# Minibinder mutants against a DUF1795 domain-containing protein

The target is a DUF1795 domain-containing protein from Caudoviricetes.

Target sequence: MVDKSLYNLSMPATDSVVIMKMGGERLELVQEDVSGLLEFLNDRNRIGAYTLRLRTPFIGSGVFAGVKTEHLVVDVEARFVTITLITSSLQQHTYGRKDLTAYLRELNKMIQKGKE

Starting binder sequence: LREMERQLRRIIDDLLVIHRGADNIPRYGPVTSLRIANGLRSLDDTSGNMLEATVVLYRAVGRLRRAVEAAQ

This is the structural model for those sequences.
Amino acid sequence: MVDKSLYNLSMPATDSVVIMKMGGERLELVQEDVSGLLEFLNDRNRIGAYTLRLRTPFIGSGVFAGVKTEHLVVDVEARFVTITLITSSLQQHTYGRKDLTAYLRELNKMIQKGKE
Amino acid sequence: LREMERQLRRIIDDLLVIHRGADNIPRYGPVTSLRIANGLRSLDDTSGNMLEATVVLYRAVGRLRRAVEAAQ
């Protein structure tokens, strides 16, 4: 069972965009964002940083309302993945590597089904 | 390592200012301004890339510092 407090799936009406909810933020990802990160994670021995610039910048919520950001740094470790949203506070969200990989596979499947 | 982290955090804060400034510079379209438009795009892309790379370094130093402290 996916923990909705960590992220939510949103079904796109069109063929290339999904919404990933992360700590109250809504990130708009295109298929290339999802597949690139998934390819990086699928190699179980790969660790390191993956960087991503969103095509649609998101605006922070709560204390950071109005702060625009589009840059993510994804630090991949053996068991954990930490995603840093580059805002003035450097918001960080840590997930289990297997859980995040499974979630991204589900997003990728949803994108493919939306194209059919 | 702590001092290096502090220095990198300050650099990140400065790069945020620089990158946001680059992103806010007005762009407009006369042919004579194409060089300026390309220059502004390059500035935005480069400052964004530097920002991302500096955050990567900042986190790597933090991981190393924590590993050193745990071994003590």

All structures and binding outcomes here come from computation, and none has been measured.

## Asp13Ala

With Asp13Ala, in the binder's first helix, computed binding goes down sharply from the starting design, which remains the baseline. Asp13 has no consistent contact with the target, yet the mutant cannot be placed on it reliably. The contacts do not explain the loss, though the aspartate may support the binder's own fold.

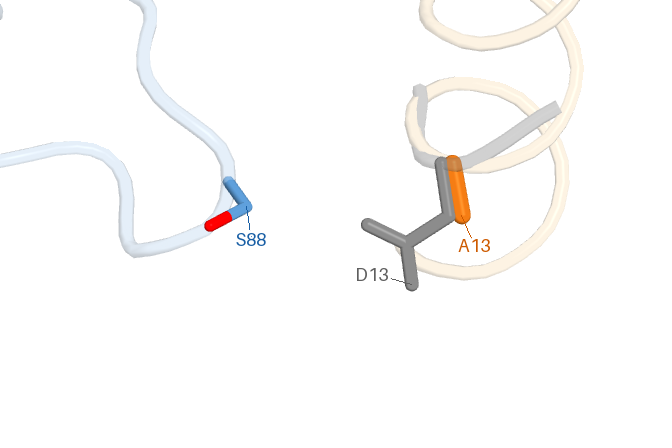
Asp13Ala overlaid on the baseline pose, with the old side chain in gray, the new one in orange and target Ser88 in blue. In every panel, a dashed line is a polar contact in that particular model; a bond that most other predictions lack is treated as absent in the text.

## Arg9Ala

Arg9Ala, a turn earlier in the same helix, sends computed binding far down, and the baseline stands. Arg9 only grazes target Leu90, but with alanine there the binder has no dependable predicted position. Such a light contact hardly accounts for so large an effect, so the long polar side chain may matter indirectly.

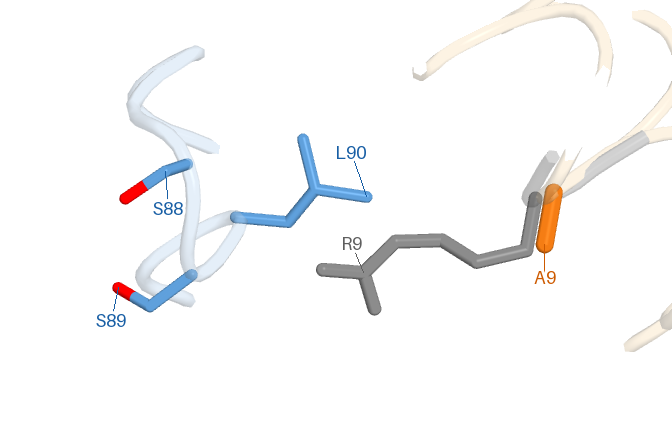
Arg9Ala overlaid on the baseline pose, beside target Ser88, Ser89 and Leu90.

## Arg59Phe

When the second helix takes Arg59Phe, computed binding goes up, and this mutant becomes the baseline. Arg59 lies against target Asp75 and Thr82, forming a salt bridge with Asp75 and a hydrogen bond to Gln92. Phe59 gives up those polar bonds and rests on target Val73 and Asp75. A plausible reading is that a flat, nonpolar ring covers this strand surface better than a flexible, charged chain does.

The binder also shifts. Its Ala37 and Leu40 meet target Val63 and Phe64, respectively, and its His19 leaves target His71 to hydrogen-bond with the backbone of Thr87. Some of the gain may come from this new seating.

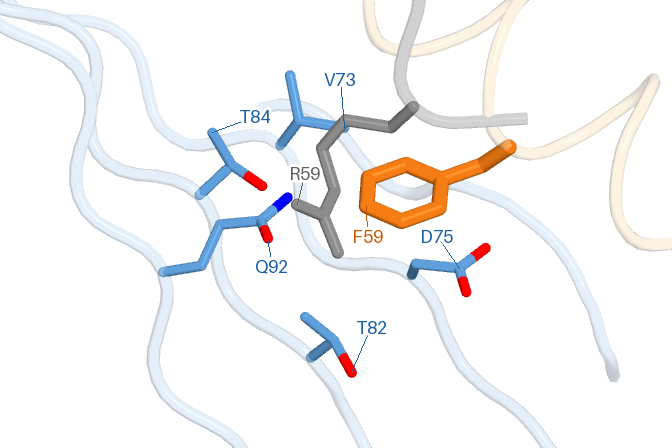
Arg59Phe among target Val73, Asp75, Thr82, Thr84 and Gln92.

## Phe59Gln

Phe59Gln brings computed binding down, so phenylalanine stays. Glutamine still touches target Asp75 and adds a hydrogen bond to Thr84, but it loses Val73. Elsewhere, binder Ala37 parts from target Val63, and binder Arg63 loses both its contact with target Ile47 and its salt bridge with Glu77. The new hydrogen bond apparently does not repay the lost nonpolar packing.

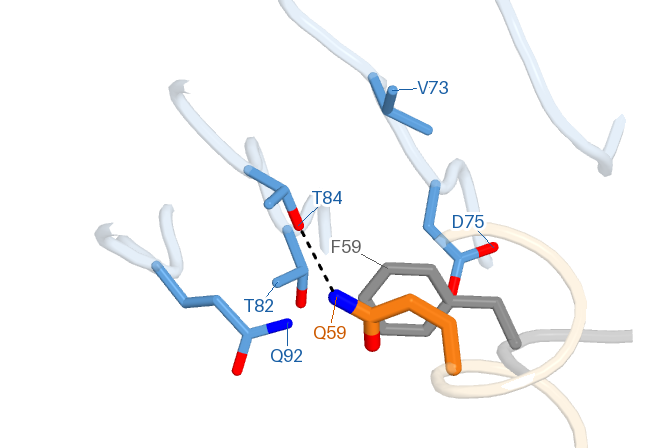
Phe59Gln with target Val73, Asp75, Thr82, Thr84 and Gln92.

## Ser33Trp

For Ser33Trp, in the loop between the binder's helices, computed binding goes down and the mutation is dropped. Serine just brushes target Val63, while tryptophan finds no lasting partner on the target. The contacts say little about the cause, but a large ring with nothing to lie against could disturb the loop.

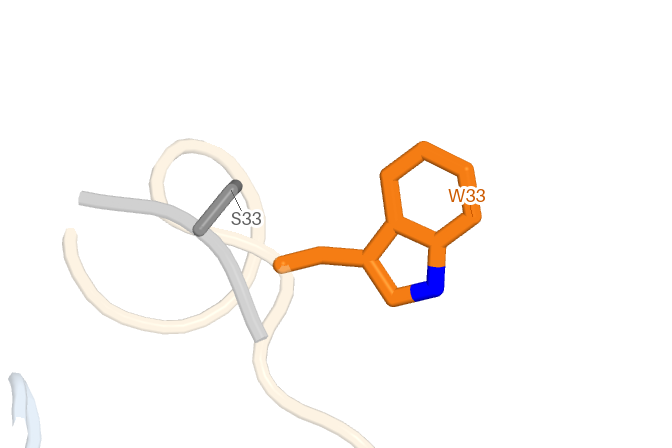
Ser33Trp, with no target residue near enough to be drawn.

## Arg9Gln

Arg9Gln leaves computed binding about level, and Arg9 is kept. In the current pose, neither side chain holds a contact with the target from this first-helix site, although binder Ala37 gains one with target Phe64 in the mutant. Glutamine may preserve something that alanine lacks, such as length or polarity. The alanine mutant comes from a different baseline, however, so the comparison is loose.

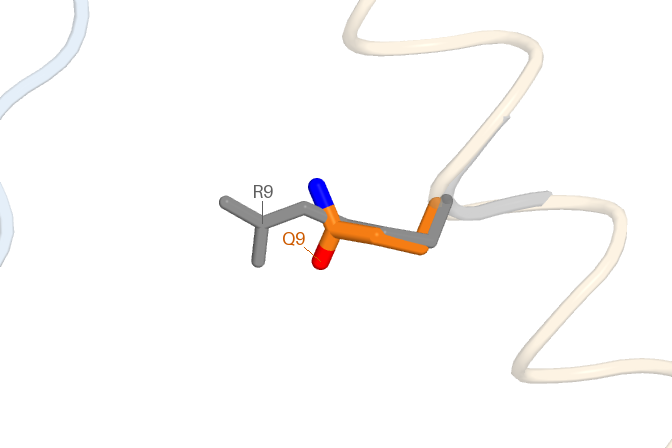
Arg9Gln, with no target residue within drawing range.

## Phe59Asn

Under Phe59Asn, computed binding goes down, leaving the baseline as it is. Asparagine touches target Asp75 and hydrogen-bonds to Asp75, Thr84 and Gln92, but no longer covers Val73. The binder moves: its His19 returns from the target's Thr87 backbone to His71, its Asp45 forms a salt bridge with target Arg55, and its Ala37 and Leu40 leave target Val63 and Phe64.

Arginine, glutamine and asparagine all make polar bonds from position 59, and all rank below phenylalanine. This suggests that covering target Val73 is worth more here than hydrogen bonding.

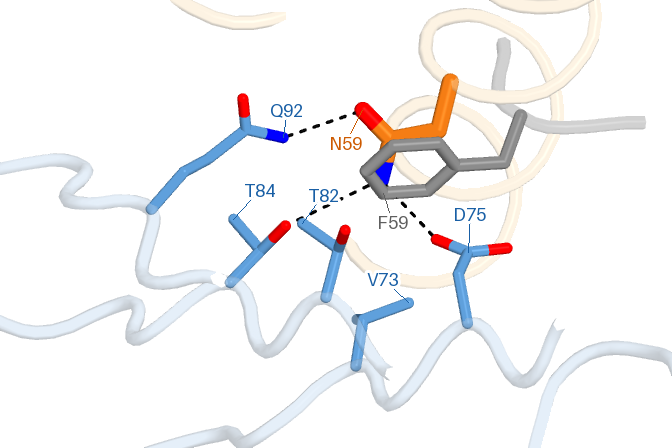
Phe59Asn facing target Val73, Asp75, Thr82, Thr84 and Gln92.

## Gly48Tyr

Gly48Tyr, in the second helix, drives computed binding steeply down and is not carried forward. Gly48 makes only glancing contact with target His71, and the tyrosine mutant yields no trustworthy binding pose. Glycine lets a helix approach another surface closely, so the likely problem is a lack of room for the ring.

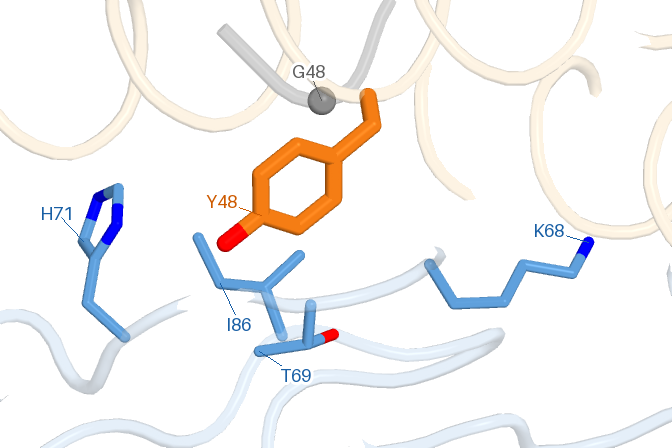
Gly48Tyr near target Lys68, Thr69, His71 and Ile86.

## Glu52His

With Glu52His, one turn further along, computed binding goes down by a wide margin, so Glu52 remains. The glutamate sits against target Thr51 and His71, hydrogen-bonds to His71 and forms a salt bridge with Arg53. The histidine mutant has no reliable placement. A mostly neutral ring probably cannot replace a carboxylate that matches these neighbours in both charge and reach.

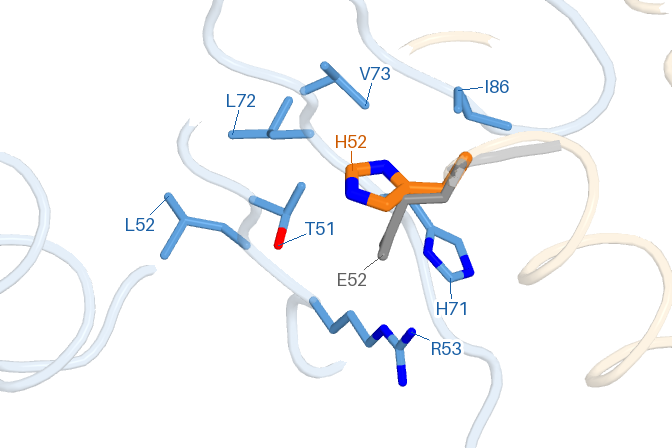
Glu52His overlaid on the baseline pose, among target residues including Thr51, Arg53, His71 and Val73.

## Asp23Ala

Asp23Ala, late in the first helix, makes little difference to computed binding, and the baseline keeps its aspartate. Asp23 forms a salt bridge with target Lys68, which alanine scarcely reaches. The bridge therefore seems dispensable, as is common for charge pairs that compete with water.

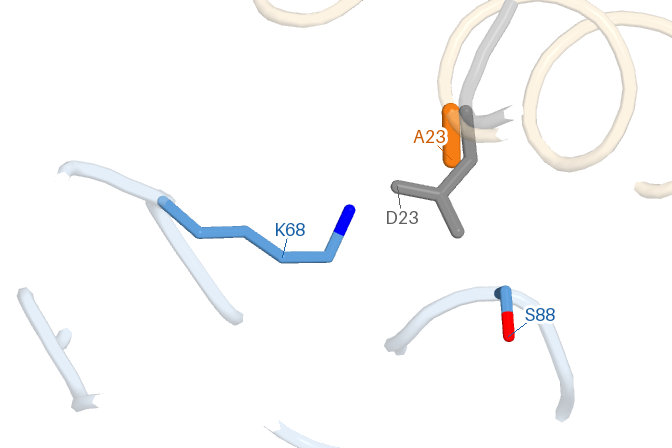
Asp23Ala beside target Lys68 and Ser88.

## Gly48Thr

In the Gly48Thr mutant, computed binding goes down, and glycine is retained. Threonine presses against target His71 where glycine only skims it, and binder Ala37 loses touch with target Val63. Together with the tyrosine result, this points to a tight spot on the second helix, where a modest side chain costs something and a large one costs much more.

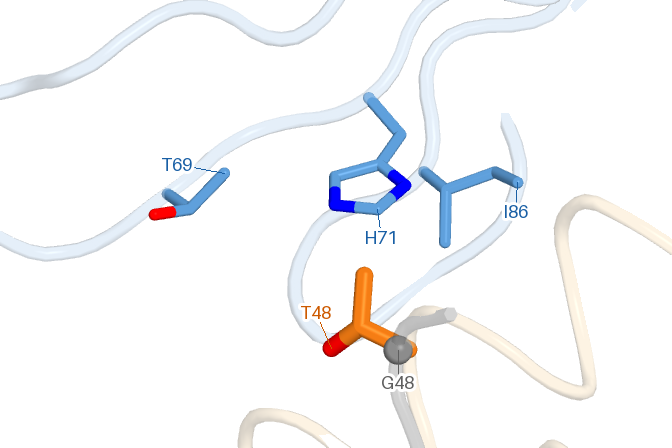
Gly48Thr next to target Thr69, His71 and Ile86.

## Asn49Gln

After Asn49Gln, in the second helix, computed binding is essentially unchanged, as is the baseline. Both amides sit at the edge of contact with target Arg53 and His71, so the extra length gains no firmer hold. Binder Ala37 and Leu40 lose their packing against target Val63 and Phe64 at no evident cost, which suggests that these contacts alone do not decide the results at position 59.

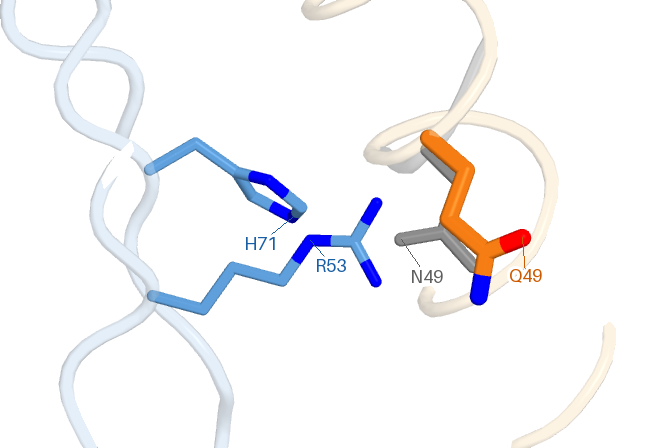
Asn49Gln with target Arg53 and His71.

## Pro26Met

Pro26Met, near the end of the first helix, takes computed binding up and joins Phe59 in the new baseline. Proline rests on target Phe64 alone. Methionine lies against both Phe58 and Phe64 and hydrogen-bonds through its backbone to target Ser61, including a backbone-to-backbone bond. Binder Arg27 also gains contact with target Phe58 and pairs with the Ser61 backbone. Binder Asp23 settles against target Ser88, while binder Ala37 leaves target Val63.

Proline lacks a backbone NH and restricts the shape of the chain. Methionine plausibly helps both by freeing the backbone to meet this target loop and by fitting a flexible, nonpolar side chain against its aromatic rings. This mutant does not separate the two effects.

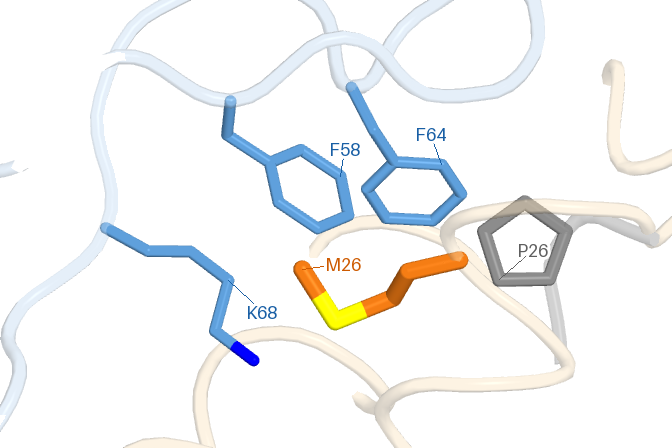
Pro26Met with target Phe58, Phe64 and Lys68.

## Asn49Asp

Asn49Asp holds computed binding roughly steady and is not adopted. Asparagine lightly touches target Arg53 and His71, whereas aspartate forms a salt bridge with Arg53. Binder Glu52 already pairs with that arginine, which may be why another nearby acid adds so little.

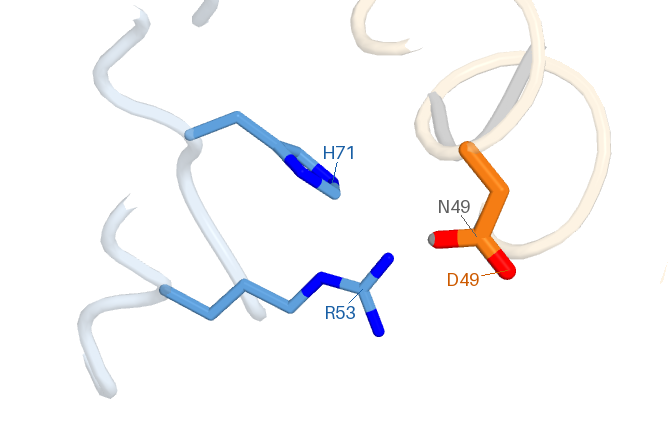
Asn49Asp beside target Arg53 and His71.

## Asp23Thr

With Asp23Thr, computed binding stays about the same, so Asp23 remains. Threonine gives up the salt bridge with target Lys68 but lies against Phe58, Lys68 and, like aspartate, Ser88. Binder His19 gains a hydrogen bond to target Lys68, and binder Leu34 and Ala37 reach target Val63. Since alanine is also tolerated, position 23 appears permissive, and added contacts need not raise predicted affinity.

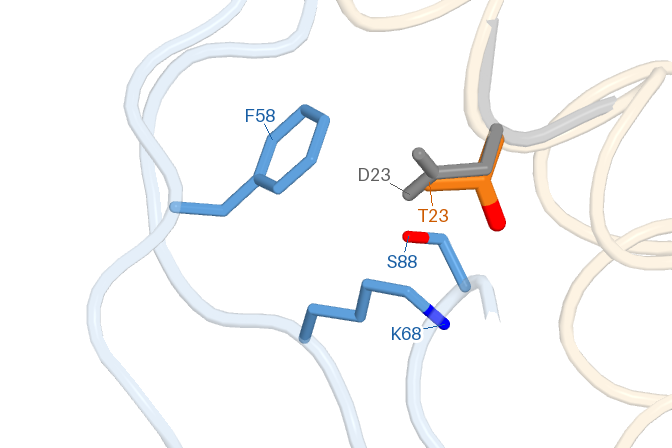
Asp23Thr among target Phe58, Lys68 and Ser88.

## Val55Ile

Val55Ile, in the second helix, produces no clear change in computed binding, and valine is kept. Valine touches target Val73 and Thr84. Isoleucine keeps Val73 but exchanges Thr84 for Ile86 and Leu90, while binder Phe59 loses contact with target Thr82. This looks like an even trade between similar branched, nonpolar side chains.

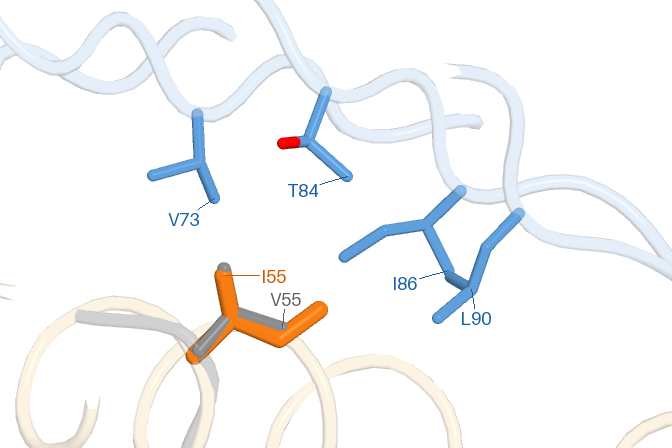
Val55Ile with target Val73, Thr84, Ile86 and Leu90.

## Pro26Met with Arg59Phe

The best design overall carries Pro26Met and Arg59Phe. Its computed binding is far above that of the starting design, and its interface is predicted with confidence.

Final binder sequence: LREMERQLRRIIDDLLVIHRGADNIMRYGPVTSLRIANGLRSLDDTSGNMLEATVVLYFAVGRLRRAVEAAQ

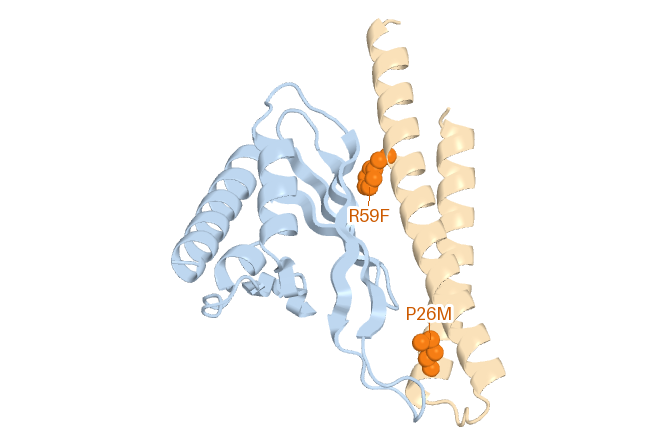
The whole final complex, with the target in pale blue, the binder in pale orange and binder Met26 and Phe59 as orange spheres.

## What the predictions favor

On the target's strands, the predictions favor a helix with a nonpolar centre and charged flanks. Binder position 59 does best with phenylalanine, which covers target Val73, Asp75 and Thr82. Position 55 accepts valine or isoleucine, and binder Leu51 and Val56, which are not varied, extend the patch to target Ile86 and Ala49. On one flank, position 52 favors glutamate against target Arg53 and His71. On the other, binder Arg63 pairs with target Asp75 and Glu77, and binder Arg66 with Glu77, though neither arginine is tested.

At the target loop bearing Phe58, Ser61 and Phe64, the predictions favor methionine over proline at binder position 26, offering a flexible nonpolar side chain and a backbone able to hydrogen-bond. Binder Val31, Ala37, Leu40 and Arg41 also gather around target Phe64, while binder Leu16, His19 and Arg20 meet the target stretch from Thr87 to Leu90. Their roles rest on modelled contacts alone.

The predictions argue against the polar side chains tried at binder position 59, added bulk at Gly48, histidine at 52 and tryptophan at 33. They also strongly disfavor alanine at 9 or 13 in the starting design, so a residue with little target contact is not necessarily free to change. Positions 23 and 49 tolerate every substitution tried, and removing or adding a salt bridge there leaves computed binding about the same.